Mutating a nanobody against the bacterial UPF0235 protein A2W34_04650

The target sequence, which may be one domain of the protein: MGRLRLHVTPGAREEGIAGWRGESLRLKVRERPQKGRANEAVIRLLARRLGIPRASIGIVHGAGSRDKLVEVEGFSDEELRSGLGPAAH

The starting nanobody: QVQLQESGGGLVQAGGSLRLSCAASGSISRIYVVGWYRQAPGKQRELLASIFESGLTKYADSVKDRFTISRDNAKNTVYLQINSLKPEDTAVYYCNSNIAVEGEPEGSYWGQGTQVTVSS

Folding the sequences together gives this model.
């Protein structure tokens, strides 16, 4: 099970992955920082980008914080870096 | 409008091979991930292989020694080479992709499917 550090900007104009900064992946979601809404949007976005079910992704730390730690079934840390990273070639 | 079109299916004898294609067309700005799935009658759709924008590939354990996913970025086409086919591989094969479309948020798109039938 891979682990992924996130920095989440809630209430953004556009949803998306804004890239890596060190060991943290920066994410933007449109949902407000209300408990649960931004978190569900984060999980939805990651599931789409990795092509996996939402159930494979869990927030294990920082549910109420912009800085979160998630676990992802079926991926290693390296695979998460690669699968959510910039295009090859 | 984005469309995904599978091709390359057909009838093949056990032990044979096919190369399936998933061609994406329309106003595509970016393709994040492409997955190949199959669904046999009475079964749930299962993910077989994925290829990511970065080039990372992943496979279901059930097929990892027999199937190979690849892509041709110039043609916006992803391939699934399926070797050593068995009757239990008989299914409709689908591709799915998360794609950014010019002027729209990213979306998830499915093709219509291509039938693979493996005779004993």
């Amino acid at each position: 099970m891979g682990r992924l550090r996130l920095h989440v900007t809630p209430g953004a104009r556009e949803e998306g992955i804004a890239g890596w900064r060190g060991e943290s992946l920066r994410l933007k979601v449109r949902e407000r920082p209300q408990k649960g809404r931004a978190n569900e949007a984060v999980i939805r976005l990651l599931a789409r980008r990795l092509g996996i079910p939402r159930a494979s992704i869990g927030i294990v730390h920082g549910a109420g914080s912009r800085d979160k730690l998630v676990e992802v079934e079926g991926f290693s840390d390296e695979e998460l870096r690669s699968g959510l990273g910039p295009a090859a070639h | 409008q984005v469309q995904l079109q599978e091709s390359g299916g057909g009838l093949v004898q056990a032990g044979g091979s096919l190369r399936l294609s998933c061609a994406a067309s329309g106003s595509i700005s970016r393709i994040y991930v492409v997955g190949w799935y199959r669904q046999a009658p009475g079964k749930q759709r299962e993910l077989l292989a994925s290829i990511f924008e970065s080039g990372l590939t992943k496979y279901a354990d059930s097929v990892k020694d027999r199937f190979t996913i690849s892509r041709d970025n110039a043609k916006n086409t992803v391939y699934l080479q399926i070797n050593s086919l068995k009757p239990e591989d008989t299914a409709v094969y689908y591709c799915n992709s998360n794609i950014a479309v010019e002027g729209e948020p990213e979306g998830s798109y499915w093709g219509q499917g291509t039938q693979v039938t493996v005779s004993s």

The site on the target includes two helical stretches, one carrying Arg48, Arg49 and Leu50, the other Glu79, Ser82 and Gly83. Loops add Glu15, Gly51, Gly74, Phe75 and Gly85 through Ala88. The nanobody meets it with its three binding loops, CDR1, CDR2 and CDR3.

Every structure here is a computer model, and every effect on binding is predicted by scoring those models, not measured. Each round mutates the working design, meaning the best nanobody so far. All mutations are in the nanobody, whose residues are numbered sequentially rather than by an antibody scheme.

The first round, p.Lys58Leu, gives a predicted loss. In CDR2, Lys58 forms a salt bridge with the target's Glu79, hydrogen bonds to the Gly74 backbone and rests against Phe75. Leucine touches Phe75 and Glu79 but cannot make either polar bond, which probably outweighs a new hydrogen bond from framework Tyr37 to the target's Gly51 backbone.

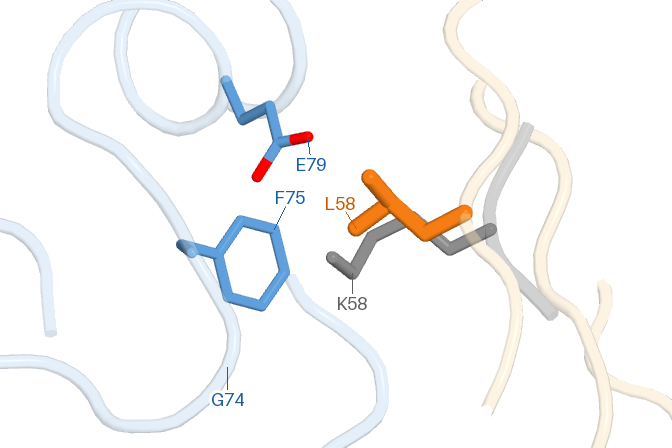
p.Lys58Leu beside Gly74, Phe75 and Glu79, with the old side chain gray, the new one orange and target residues blue. These views use one predicted model apiece and draw its polar contacts as dashes; a bond that most other predictions lack is treated as absent in the text.

Next, p.Val33Ala is expected to hurt badly. Val33, in CDR1, only grazes the target's Arg48, Arg49 and Gly51, yet with alanine the complex cannot be modelled with confidence. Such light contacts do not explain the result, though valine may help shape the loop.

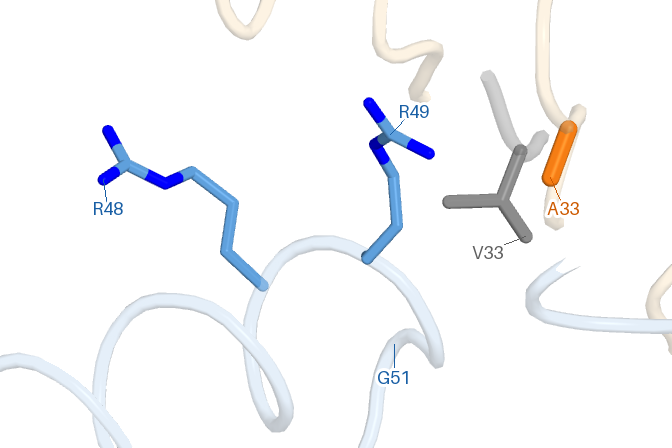
p.Val33Ala near the target's Arg48, Arg49 and Gly51.

The CDR2 combination p.Phe52Tyr + p.Gly55Leu + p.Lys58Tyr is far inferior by the score and yields no reliable binding geometry. It adds a hydroxyl to a ring nestled against the target's Leu50, Phe75 and Gly83, enlarges a glycine with no stable contact, and removes the lysine's charge. Any of these could be responsible.

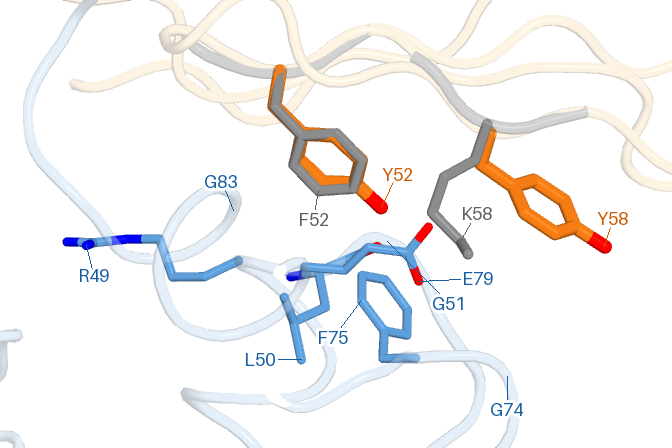
p.Phe52Tyr and p.Lys58Tyr overlaid on the earlier pose, around the target's Leu50, Phe75, Glu79 and Gly83.

With p.Glu53Tyr comes a predicted loss. The CDR2 glutamate lies against the target's Ala87, whereas tyrosine finds no lasting partner. The rigid ring may follow this loop less well than a flexible side chain does.

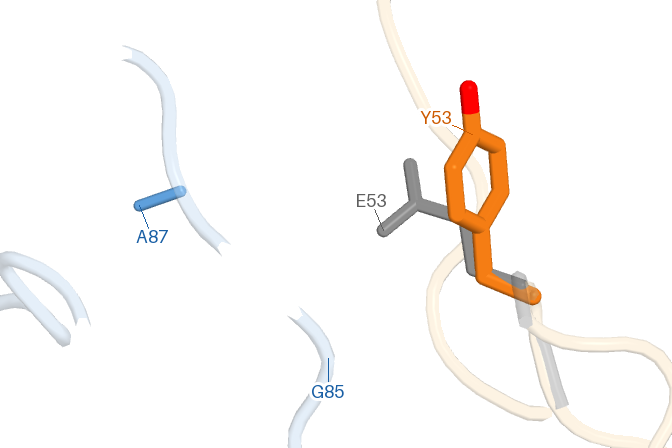
p.Glu53Tyr near the target's Gly85 and Ala87.

In CDR3, p.Glu106Trp produces a large predicted loss. Although it sits near the target's similarly charged Glu15, Glu106 forms salt bridges with Arg48 and Arg49. Tryptophan offers bulk without charge, a likely reason the nanobody can no longer be placed convincingly.

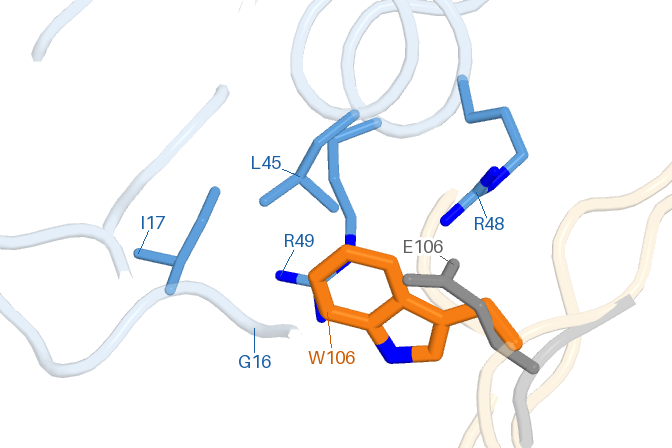
p.Glu106Trp overlaid on the earlier pose, near the target's Leu45, Arg48 and Arg49.

Together, p.Tyr32Val + p.Lys58His + p.Glu106Gln are expected to hurt severely, and the modelled complex is uncertain. Valine removes the CDR1 ring that leans on the target's Arg49, histidine is shorter than lysine and mostly neutral, and glutamine is uncharged. Salt bridges to both helices are at stake, but the effects cannot be separated.

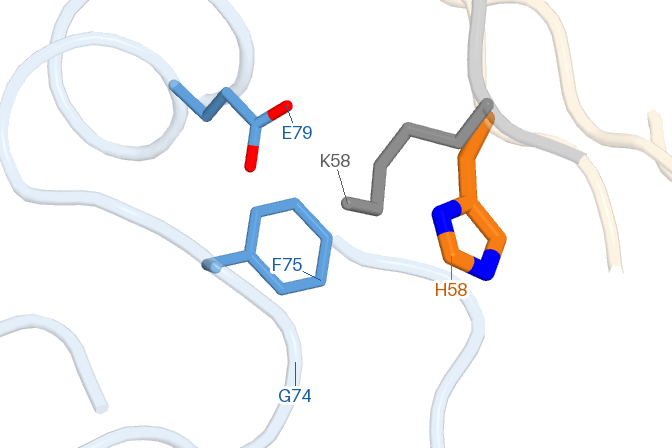
p.Lys58His overlaid on the earlier pose, beside the target's Gly74, Phe75 and Glu79.

The variant p.Ser108Ile is superior by the score and becomes the working design. Ser108, in CDR3, has no regular contact, while isoleucine settles against the target's Arg48. Arginine has a hydrocarbon stem below its charged tip, so a nonpolar neighbour can suit it. The nanobody's Glu106 also no longer sits close to the target's Glu15, which may contribute.

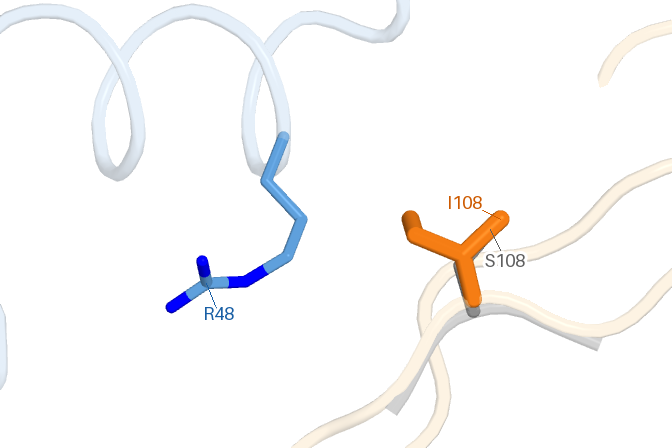
p.Ser108Ile beside the target's Arg48.

Applying p.Ile99Phe + p.Glu104Asp + p.Ile108Ser brings a large predicted loss. CDR3 positions 99 and 104 make no consistent contact before or after. Restoring Ser108 gives up the packing on the target's Arg48, and the nanobody's Glu106 loses its salt bridge to that arginine and its packing on both Arg48 and Arg49. The reversal probably accounts for some of the drop, and the other mutations may shift the loop.

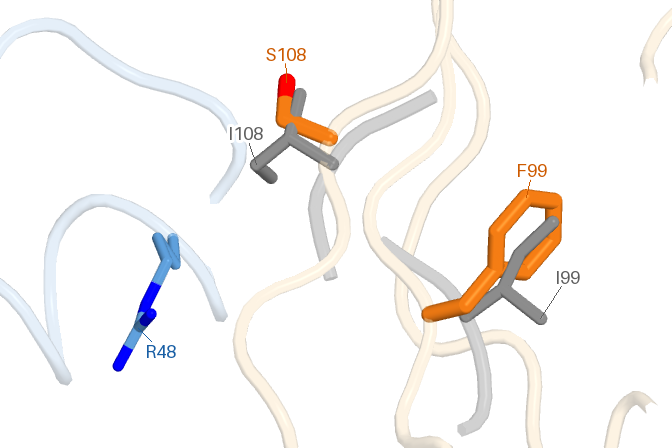
p.Ile108Ser and p.Ile99Phe with the target's Arg48.

By the score, p.Ser54Asp is far inferior, and no dependable complex emerges. Ser54, in CDR2, hydrogen bonds to both the backbone and side chain of the target's Ser82. Aspartate replaces a hydroxyl donor with a charged acceptor, probably a poor match for a backbone carbonyl.

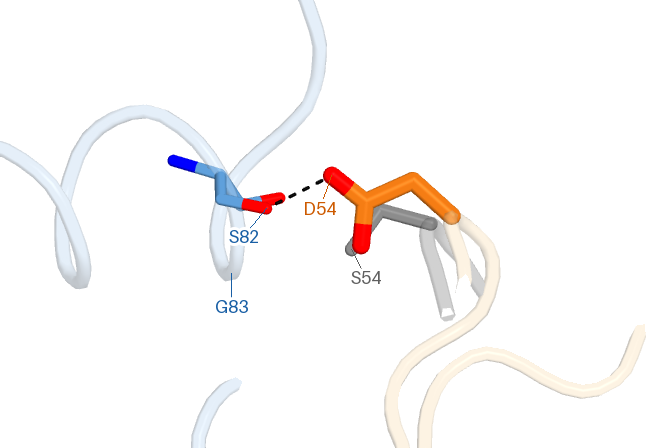
p.Ser54Asp near the target's Ser82 and Gly83.

The mutation p.Asn98Tyr is expected to hurt a great deal. Asn98, in CDR3, touches the target's Arg48 and hydrogen bonds to its backbone. Tyrosine reaches both Arg48 and Arg49 but loses that bond, and the nanobody's Glu106 loses its salt bridge to Arg48. The ring seems to gain its contacts at the expense of more useful ones.

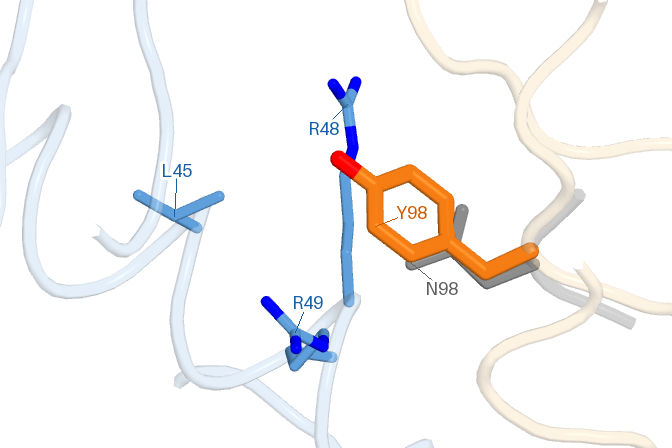
p.Asn98Tyr beside the target's Leu45, Arg48 and Arg49.

For p.Leu56Asn, the predicted loss is large. Leu56, in CDR2, lies across the target's Glu79 and Ser82, and asparagine keeps only Ser82. The nanobody's Ser54 also loses its hydrogen bond to the Ser82 side chain. New contacts from Val33 and Tyr37 to the target's Leu50 and Gly51 do not compensate, suggesting that nonpolar coverage of this helix matters.

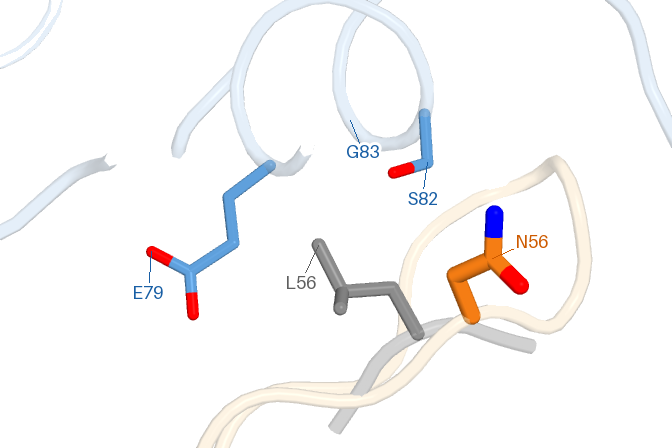
p.Leu56Asn against the target's Glu79, Ser82 and Gly83.

The set p.Phe52Glu + p.Glu53Met + p.Leu56Tyr is far inferior by the score, with no trustworthy pose. These CDR2 mutations alter the contacts with the target's Leu50, Phe75, Glu79 and Ala87 all at once. A charge in the hydrophobic spot held by Phe52 is a plausible culprit, but it is not tested alone.

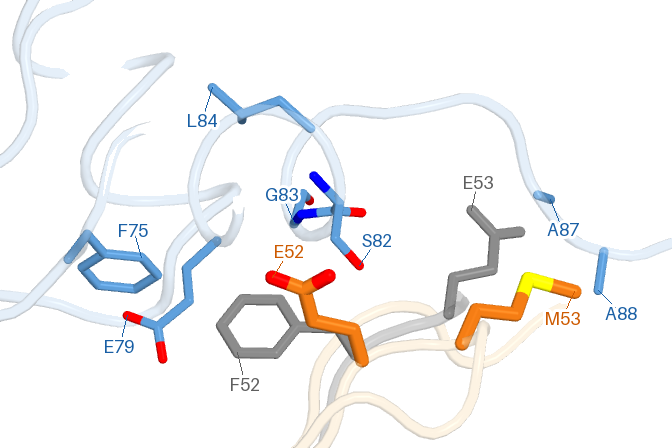
p.Phe52Glu and p.Glu53Met overlaid on the earlier pose, near the target's Phe75, Gly83 and Ala87.

A large predicted loss follows p.Tyr32Ser, whose binding position is left unresolved. In the working design, Tyr32 rests on the target's Arg49 and hydrogen bonds to it. Serine keeps a hydroxyl but presumably lacks the reach and flat surface to do the same.

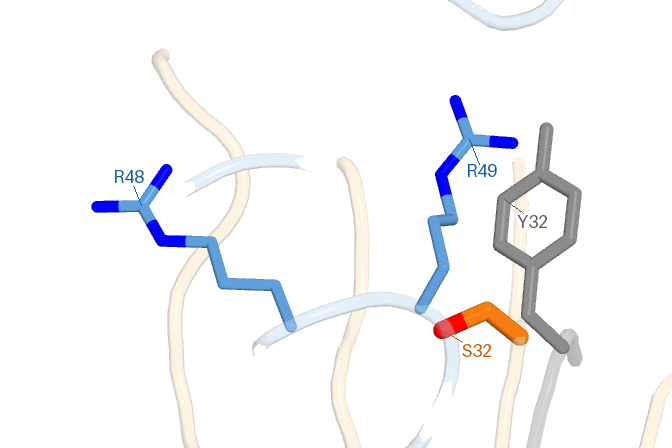
p.Tyr32Ser near the target's Arg48 and Arg49.

The combination p.Val34Thr + p.Glu106Asp + p.Gly107Ser is expected to help, and all three join the working design. Asp106 keeps the salt bridges to the target's Arg48 and Arg49, trading the glutamate's packing for a hydrogen bond from its own backbone to Arg48. Ser107 brushes Arg48, while Thr34, in CDR1, makes no persistent contact. The shorter acid evidently fits, though no single mutation can take the credit.

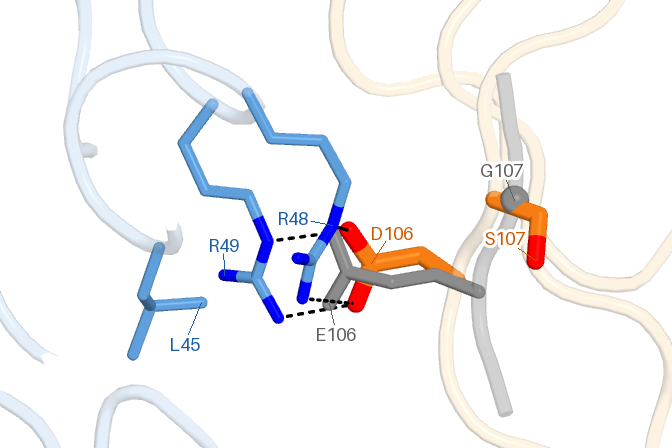
p.Glu106Asp and p.Gly107Ser beside the target's Leu45, Arg48 and Arg49.

On this updated design, p.Leu56Asn is far inferior by the score. The asparagine now hydrogen bonds to the target's Ser82, but the nanobody's Ser54 loses its bond to that side chain, and the packing on Glu79 again disappears. A polar bond appears to be a poor substitute for leucine's surface.

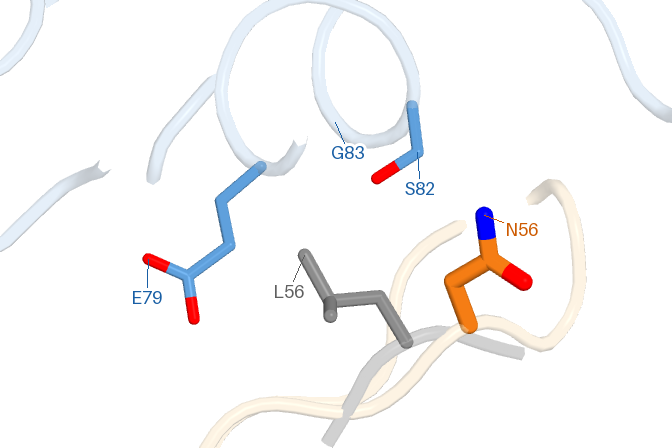
p.Leu56Asn in the updated design, near the target's Glu79, Ser82 and Gly83.

At the same position, p.Leu56Phe delivers a predicted gain and is carried forward. The ring keeps the target's Glu79 and Ser82 and extends to Gly83, whose lack of a side chain lets a flat group lie close to the helix. The nanobody's Ser54 gives up its bond to the Ser82 side chain but now touches Gly85. Broader nonpolar coverage would explain why phenylalanine outranks leucine and asparagine trails both.

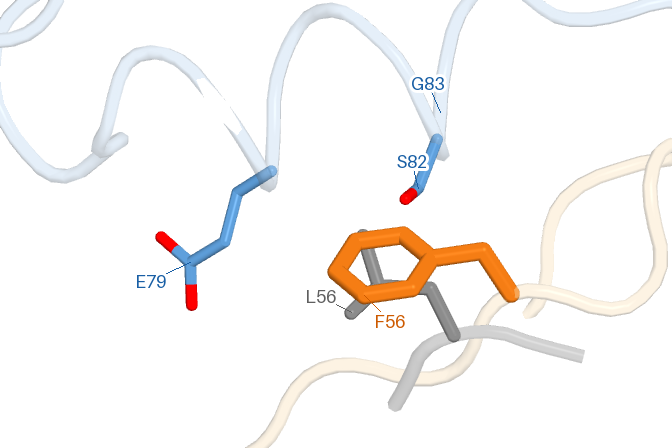
p.Leu56Phe against the target's Glu79, Ser82 and Gly83.

Combining p.Glu53Gln + p.Asp106Ala + p.Ile108Leu is expected to hurt. Gln53 preserves the glutamate's contact with the target's Ala87 and its backbone hydrogen bond with Ala88. Ala106 escapes the nearby charge of Glu15 but forfeits the salt bridges and backbone bond to the arginines, and Leu108 slips off Arg48. The cost probably lies in CDR3, despite new contacts from the nanobody's Tyr32 and Val33.

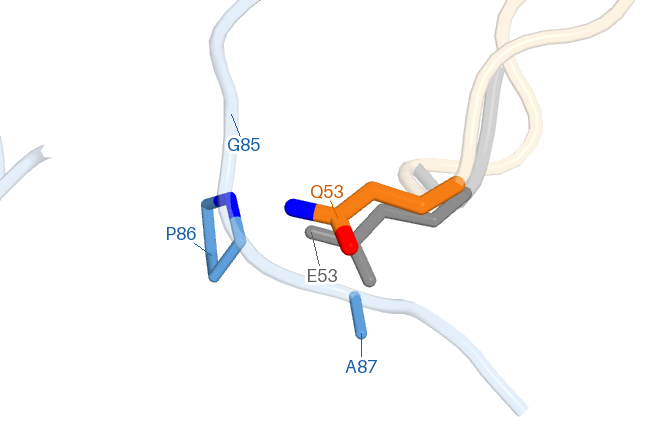
p.Glu53Gln beside the target's Gly85, Pro86 and Ala87.

The predicted loss from p.Tyr32Trp + p.Val33Thr + p.Lys58Ile is large, and no credible arrangement is found. A bigger ring faces the target's Arg49, position 33 becomes polar near Leu50, and the lysine's bonds to Gly74 and Glu79 become impossible. That last change echoes p.Lys58Leu, but the CDR1 mutations may matter too.

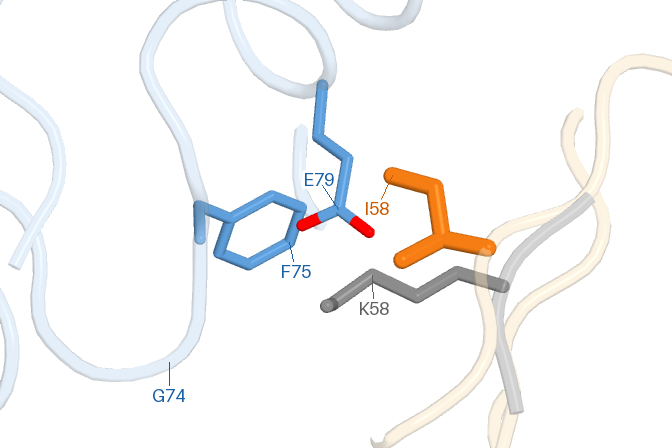
p.Lys58Ile beside the target's Gly74, Phe75 and Glu79.

The variant p.Val33Leu + p.Ser54Gly + p.Phe56Tyr proves far inferior by the score. Leu33 packs against the target's Leu50, and Tyr56 gains a hydrogen bond to Glu79 while losing Gly83. Gly54 lets go of Ser82 and Gly85, and the nanobody's Glu53 loses its backbone bond with Ala88. A looser hold on the target's tail may be the cause, though the blame cannot be assigned to one mutation.

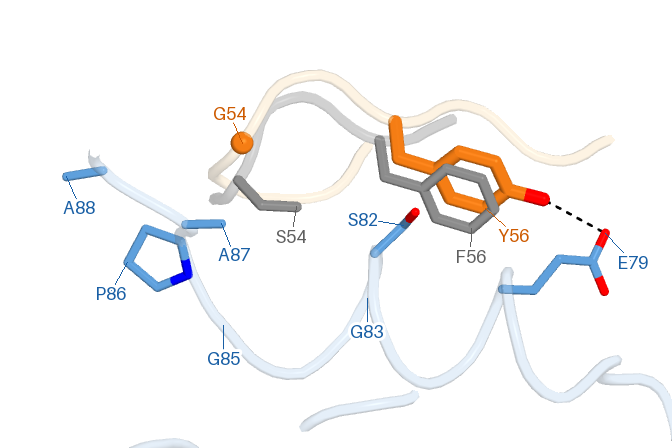
p.Phe56Tyr and p.Ser54Gly near the target's Glu79, Ser82, Gly83 and Gly85 through Ala88.

The best design overall carries p.Val34Thr + p.Leu56Phe + p.Glu106Asp + p.Gly107Ser + p.Ser108Ile. It is far superior to the start by the score, and its interface is predicted with confidence.

Its sequence: QVQLQESGGGLVQAGGSLRLSCAASGSISRIYVTGWYRQAPGKQRELLASIFESGFTKYADSVKDRFTISRDNAKNTVYLQINSLKPEDTAVYYCNSNIAVEGEPDSIYWGQGTQVTVSS

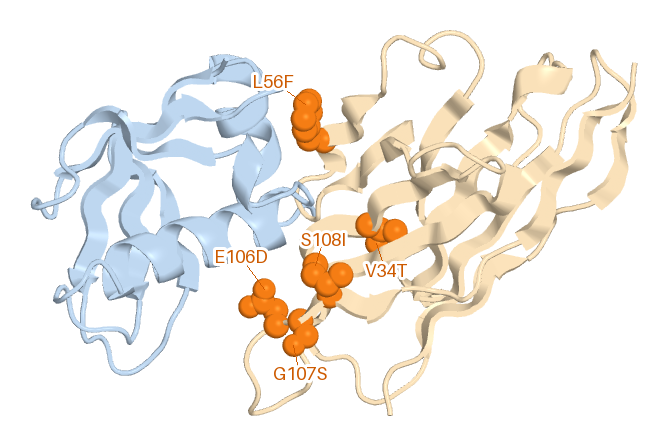
The whole final complex, with the target pale blue, the nanobody pale orange and side chains that differ from the start as orange spheres.

Around the target's Arg48 and Arg49, the predictions favor an acid at nanobody position 106, isoleucine at 108 against Arg48, a compact asparagine at 98 to bond with its backbone, and tyrosine at 32 against Arg49. Valine at 33 is worth keeping despite its light contact.

On the other side of the site, they favor Phe52 against the target's Leu50, Phe75 and Gly83, although it is only ever changed in combinations, and a broad nonpolar ring at 56 over Glu79, Ser82 and Gly83. Position 58 suits a long, positive lysine that reaches Gly74 and Glu79, position 54 a small hydroxyl for the Ser82 backbone, and position 53 a flexible side chain beside Ala87.

The predictions argue against removing the charge at 58 or 106, adding one at 54, shrinking 32 or 33, putting tyrosine at 53 or 98, or placing a small polar residue at 56. On this target, added nonpolar surface is expected to help where it leaves the salt bridges and backbone hydrogen bonds in place.